The target is 2-dehydro-3-deoxyphosphogluconate aldolase/(4S)-4-hydroxy-2-oxoglutarate aldolase from Micromonosporaceae.

Target sequence: MGVRISARRPGTTRAGTELPSAAQVLDRVFHGRPLLAVLRGLPIDRTVALAEAVWDTGLGVVEVPLHAPSSRDALAAVARLGAERGEVVGAGGVLTPDLVPIAKAAGAAFTLAPGFDADVLRVSLAAGLPHLPGAATPTEIQRALRTGCRWFSIFPAAPLGPPWVRALHDAFPHVSLIATGGITPADAPAFRTAGARSLGVDAPLLTPDRLPDLAAALT

Starting minibinder sequence: MSEKELVEALMKKFNFTEEQAKEFIKIMKEVKGRKSKDPEAFLKFLKELFEELKSNPEFGEFLEK

In silico complex, binder last:
Amino acid sequence: MGVRISARRPGTTRAGTELPSAAQVLDRVFHGRPLLAVLRGLPIDRTVALAEAVWDTGLGVVEVPLHAPSSRDALAAVARLGAERGEVVGAGGVLTPDLVPIAKAAGAAFTLAPGFDADVLRVSLAAGLPHLPGAATPTEIQRALRTGCRWFSIFPAAPLGPPWVRALHDAFPHVSLIATGGITPADAPAFRTAGARSLGVDAPLLTPDRLPDLAAALT
Amino acid sequence: MSEKELVEALMKKFNFTEEQAKEFIKIMKEVKGRKSKDPEAFLKFLKELFEELKSNPEFGEFLEK
Repeated sequence: MGVRISARRPGTTRAGTELPSAAQVLDRVFHGRPLLAVLRGLPIDRTVALAEAVWDTGLGVVEVPLHAPSSRDALAAVARLGAERGEVVGAGGVLTPDLVPIAKAAGAAFTLAPGFDADVLRVSLAAGLPHLPGAATPTEIQRALRTGCRWFSIFPAAPLGPPWVRALHDAFPHVSLIATGGITPADAPAFRTAGARSLGVDAPLLTPDRLPDLAAALT
Repeated sequence: MSEKELVEALMKKFNFTEEQAKEFIKIMKEVKGRKSKDPEAFLKFLKELFEELKSNPEFGEFLEK
């Protein structure tokens, strides 16, 4: 079951019964969830097992990047498990508009990318999928803000560093930032202190044995 | 394939609402037309997508339910 959204137009009030905005959906998805688990490059069975382990912590959101044709099957398998558990999954690496209908068909509830592309955003919203773009600079955030985006992945977070994230957080205090790209458990506290609402961590750092400790460190 | 038939296929196979399907078709026509200059680029993309979904039984079965 996918999440439905509405795109608000100029002059439209919020009074009465309305579908949630894309930003409100993402607020709900990430509420209380400081971990974004980026499940790239695993066999399908291991992707599903790791997604389940992440959801079992109660502190993680799951992303499956669409970097190869086999990633589509992994995304669909994770989405099927999510539907059984009342959880949603994001489709990552949505670099082109053509990947949006694939993400929709696989059962993703939202899309993510390491950067901002207005065509990807428009097509994702048209397909009923909130879009979480990436950004590294104020201009990229400002551009996406005009379209209603309120959540951004700061990518690549590790080489940019916590002071960079802090500066963006101070400049845009009303947006929600995810720090992603090279983040390790050791780096996590500094990025959280800098203002990141959630931290994107790649699958090699997310073994089931280590998830409880990582999740505890992020709370 | 008429636009009405395409809307119905998107609703049935991809869980689009009617409004989403119409908006998706509009936006994809604009995006594909701008980039390719080929008037058939949009139809070719959708044809390839439908064929890909049919050739993957697990993926197609998931989508139908």

None of these binders has been made or tested; every structure and outcome is computed.

Which direction does predicted binding move when the binder takes E23N and V31A together? Sharply downward. In the starting design, both residues sit on helix 2, Glu23 against the target's Ala126 and Val31 against its Pro97 and Asp119. With both shortened, the binder has no reliable placement on the target. This trial cannot apportion the blame, and the start remains the working design.

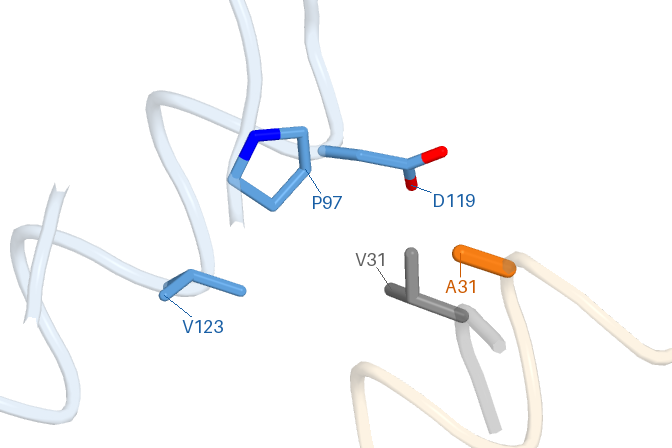
V31A beside the target's Pro97, Asp119 and Val123, with the old side chain gray, the new one orange and target residues blue. Throughout, dashed lines are the polar contacts of just the one model drawn; the description keeps to bonds found in a majority of the models.

How is predicted binding affected by K35N? It isn't, really. The binder's Lys35, on helix 2, only grazes the target's Pro97 and Asp119, and asparagine grazes Asp119 alone. Such a marginal contact apparently matters little, and Lys35 stays.

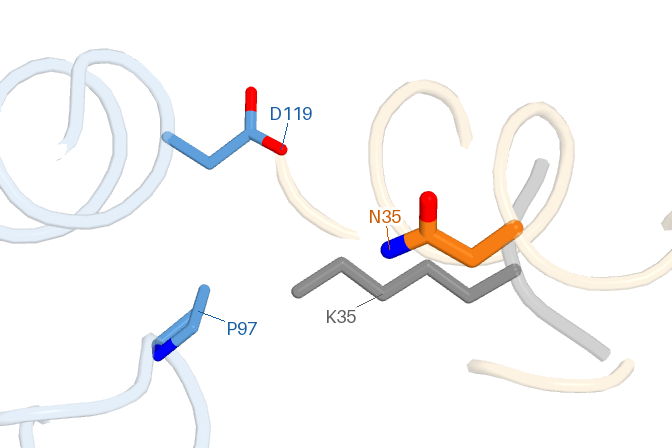
K35N with the target's Pro97 and Asp119.

Is I27A predicted to enhance affinity, reduce it or leave it alone? To enhance it. The binder's Ile27 lies against the target's Arg122, Val123 and Ala126, and alanine keeps the first two. Nearby in the binder, Met28 gains contact with the target's Pro97 and Glu30 settles against its Arg122, although Asn56 loses a hydrogen bond to its Asp73. The smaller side chain may let helix 2 sit more snugly. I27A enters the working design.

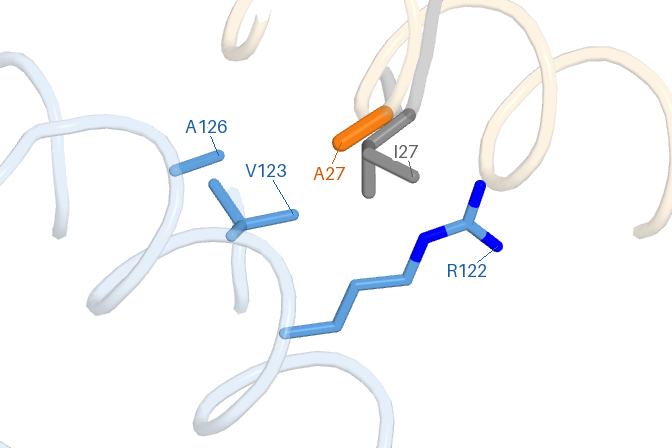
I27A with the target's Arg122, Val123 and Ala126.

What is the call on V31A alone: keep, cut or indifferent? Cut; predicted binding is far worse. Alanine takes two methyl groups from the binder side chain that rests on the target's Pro97 and Asp119, and no dependable complex emerges. Valine seems to be an anchor, and its loss could be enough to explain the first trial.

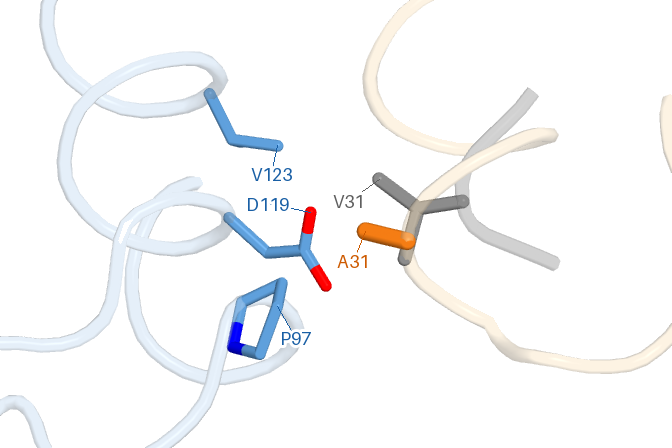
V31A with the target's Pro97, Asp119 and Val123.

Would M28F tighten or loosen the modelled grip on the target? Loosen it, by a lot. The binder's Met28 touches the target's Pro97 and Val123, and phenylalanine keeps both while adding Asp98. The contacts do not explain the loss, though a rigid ring may be harder to accommodate here than flexible methionine. The working design is unchanged.

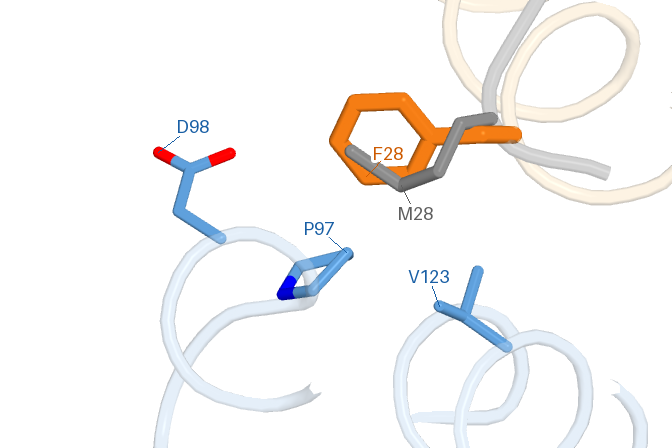
M28F with the target's Pro97, Asp98 and Val123.

Where does predicted binding go with F45M and N56F? Downward. Phe45, on the binder's helix 3, covers the target's Asp98 and Pro101, whereas methionine makes no lasting contact. In the binder's loop, Asn56 skims the target's Pro69 and Asp73, and phenylalanine leans on Arg72 instead. The salt bridge from the binder's Lys35 to the target's Asp119 also goes. Losing the ring at 45 is a plausible cause, but the substitutions are not separated, and neither is kept.

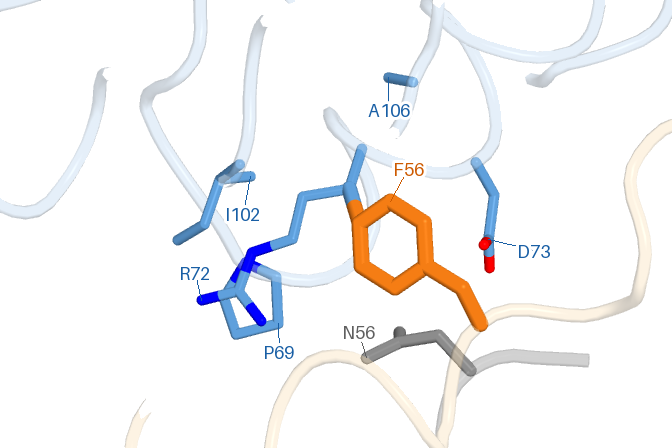
N56F with the target's Pro69, Arg72 and Asp73.

How does A27L affect predicted binding? Very negatively. The binder's Ala27 fits against the target's Arg122 and Val123; with leucine, the model finds no convincing way to dock. The original isoleucine did dock, so shape probably matters as well as size in this tight spot. Alanine stays.

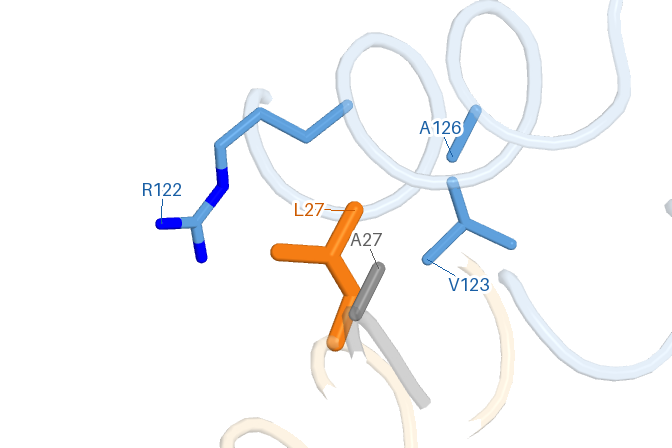
A27L with the target's Arg122, Val123 and Ala126.

How should L53M with E58Y be classed: enhancing, reducing or neutral for predicted affinity? Enhancing. Leu53, on the binder's helix 3, has no stable target contact, and methionine just brushes the target's Arg72. The binder's loop residue Glu58 touches only the target's Asp73, while tyrosine spreads across Ile44, Asp73 and Ala77. The binder's Asn56 also regains its hydrogen bond to Asp73. Replacing an acid beside an acid with a broad aromatic ring makes chemical sense, but the credit belongs to the pair, and both join the working design.

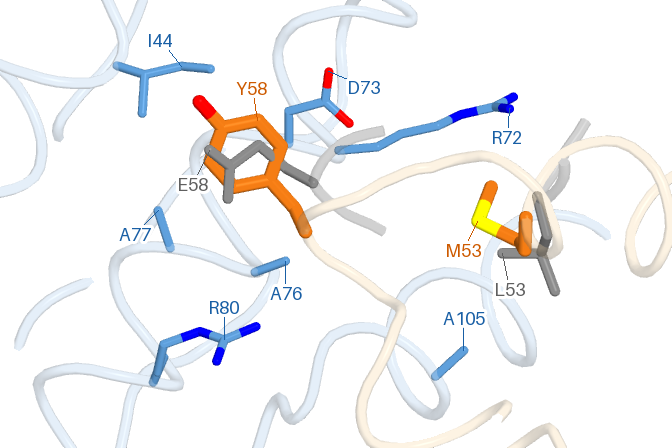
E58Y and L53M with the target's Ile44, Arg72, Asp73 and Ala77.

Keep, cut or indifferent on F45H? Cut; predicted binding falls steeply. The binder's Phe45 lies over the target's Asp98 and Pro101, and histidine trades that packing for a hydrogen bond to Asp98. The binder's Phe59 also loses touch with the target's Ala105. An added polar bond apparently cannot pay for the lost nonpolar surface, and methionine's failure to hold contact here likewise points to the phenyl ring.

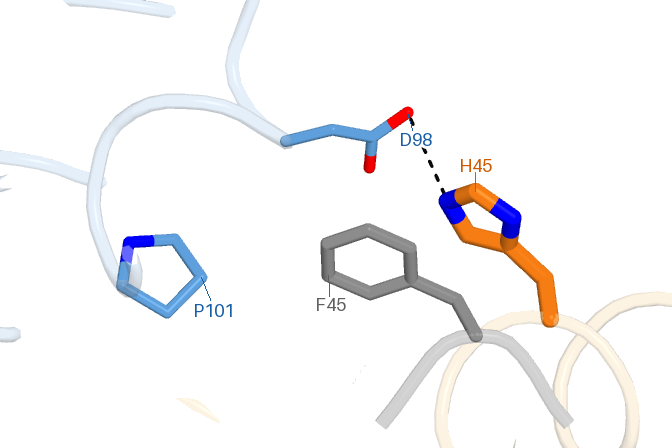
F45H with the target's Asp98 and Pro101.

Would E23W with F59L tighten or loosen the predicted grip? Loosen it greatly. The binder's Glu23 touches the target's Ala126, and Phe59, on helix 4, nestles among the target's Arg72, Ala76, Ala105 and Ala106. The variant has no trustworthy position on the target. Tryptophan may crowd its site, leucine may underfill its own, or both. Neither is carried forward.

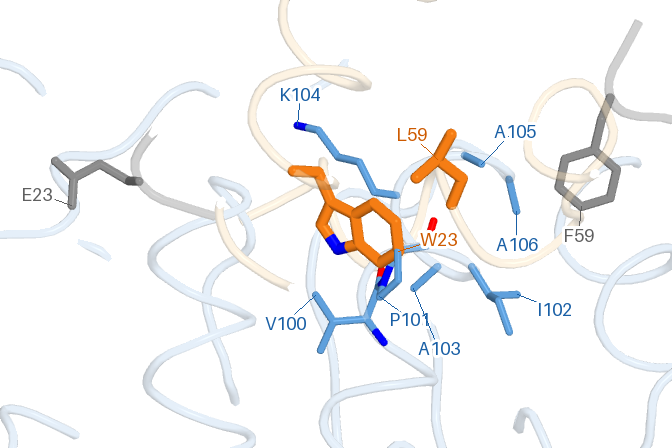
The F59L, E23W variant laid onto the earlier design's pose, with target residues Val100 through Ala106.

Which way does K26G move predicted binding? Far downward. Neither lysine nor glycine at this binder position holds a contact with the target, so contacts offer no explanation. Glycine is a poor helix former, however, and may unsettle helix 2, which carries much of the interface. Lys26 stays.

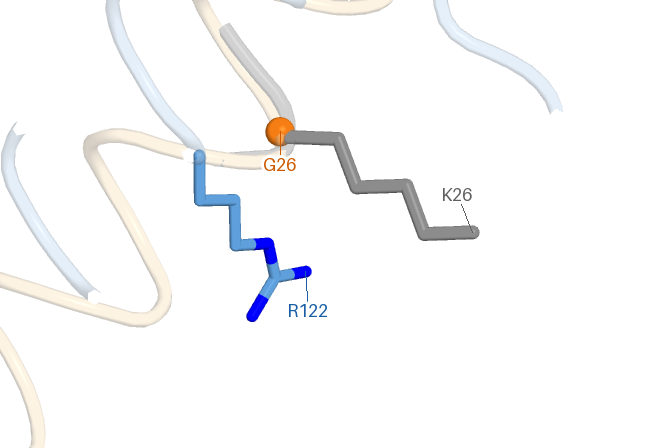
K26G with the target's Arg122.

What do L49A and F59H together do to predicted binding? They harm it severely. Leu49, on the binder's helix 3, rests on the target's Pro101 and Ile102, which alanine no longer reliably reaches. Histidine at 59 gives up phenylalanine's seat among the target's alanines and only grazes Arg72 and Asp73. The binder's Tyr58 also leaves the target's Ile44. Two nonpolar contacts weaken at once, so their individual costs are unknown, and both substitutions are dropped.

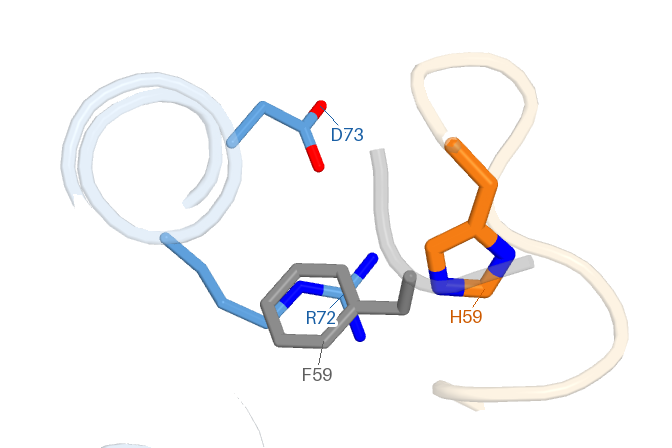
F59H with the target's Arg72 and Asp73, the old binder laid onto the new pose.

Is M28F predicted to be enhancing, reducing or neutral now that the binder carries Met53 and Tyr58? Enhancing. Where methionine touches the target's Pro97 and Val123, phenylalanine now lies on Pro97 and Asp98. Other binder residues adjust: Val31 reaches the target's Val123, Phe24 its Ala127, and Leu46 its Pro101, which Phe45 relinquishes. The same substitution did badly earlier, so its value depends on context; perhaps the intervening changes seat the binder in a way that leaves room for the ring. M28F joins the working design.

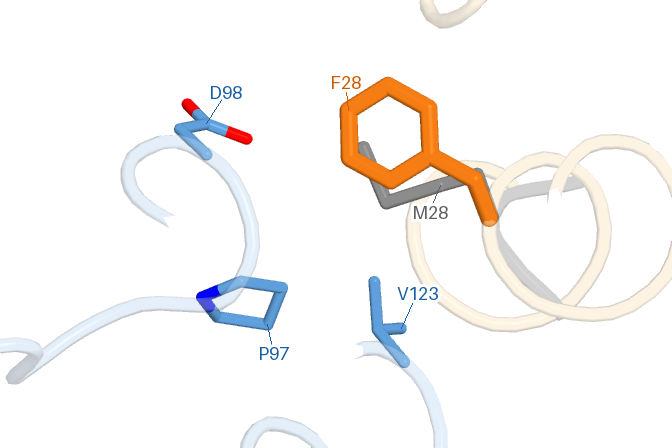
M28F with the target's Pro97, Asp98 and Val123.

What is the call on S36I with F45H? Cut; predicted binding is much worse. Neither serine nor isoleucine at the binder's loop position 36 engages the target steadily. His45 again replaces packing on the target's Asp98 with a hydrogen bond. The binder shifts, its Leu49 moving from the target's Pro101 to Asp98 and its Tyr58 leaving the target's Ile44. F45H alone was already costly, making it the likelier culprit.

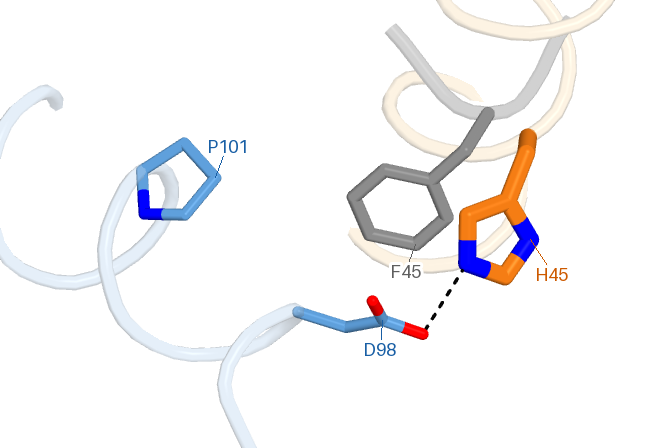
F45H with the target's Asp98 and Pro101.

Would V31A tighten or loosen the modelled grip with Phe28 in place? Loosen it, markedly. The binder's Val31 now touches the target's Pro97, Asp119 and Val123. Alanine retains the first two but loses Val123, and the binder's Gln20 loses its hydrogen bond to the target's Lys104 and its contacts with Ala127 and Gly128. The complex still forms, but valine's bulk again appears necessary to seat helix 2, and Val31 stays.

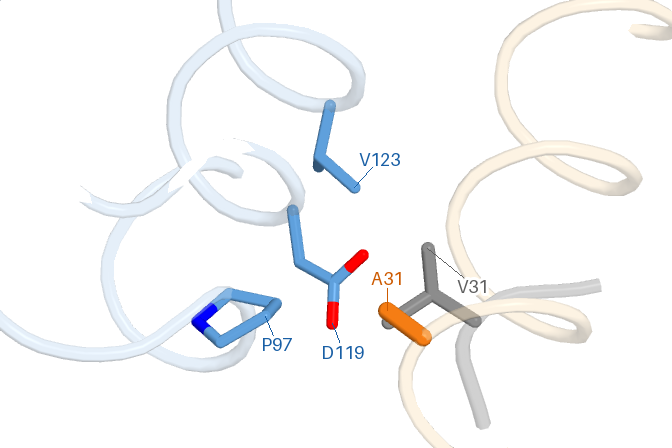
V31A with the target's Pro97, Asp119 and Val123.

The best design overall carries I27A, M28F, L53M and E58Y. It has a confidently modelled interface and is predicted to bind far better than the start.

Final sequence: MSEKELVEALMKKFNFTEEQAKEFIKAFKEVKGRKSKDPEAFLKFLKELFEEMKSNPYFGEFLEK

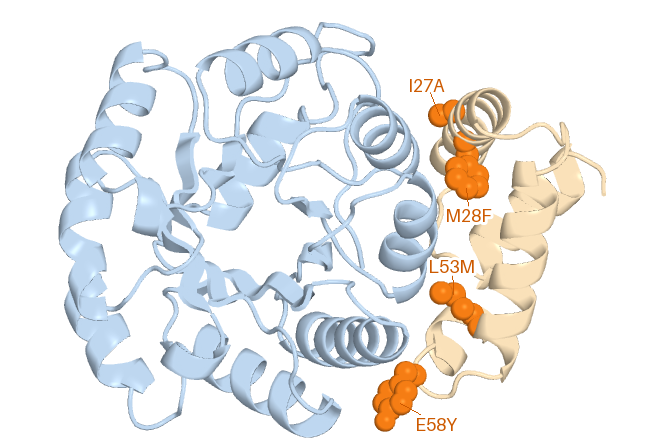
The final complex, with the target pale blue, the binder pale orange and side chains that differ from the start as orange spheres.

What, then, does this target want from a binder? The predictions favor nonpolar side chains of well-matched size. On helix 2, that means a small alanine at 27 against the target's Arg122 and Val123, and valine at 31 against its Pro97, Asp119 and Val123. They favor phenylalanine at 45 over the target's Asp98, and Met53 with Tyr58, the tyrosine reaching the target's Ile44 and Ala77. Phenylalanine at 28 is favored only with that pair present. The binder's Leu49 and Phe59 look worth preserving against the target's Pro101, Ile102, Ala105 and Ala106, though neither was changed alone.

Around this core, the model places salt bridges from the binder's Glu30, Lys32, Arg34, Glu52 and Glu61 to the target's Arg122, Asp98, Asp119, Arg72 and Arg80, respectively, all untested by substitution. The predictions disfavor leucine at 27, alanine at 31, histidine in place of the phenyl ring at 45, and glycine at 26 within the main binding helix.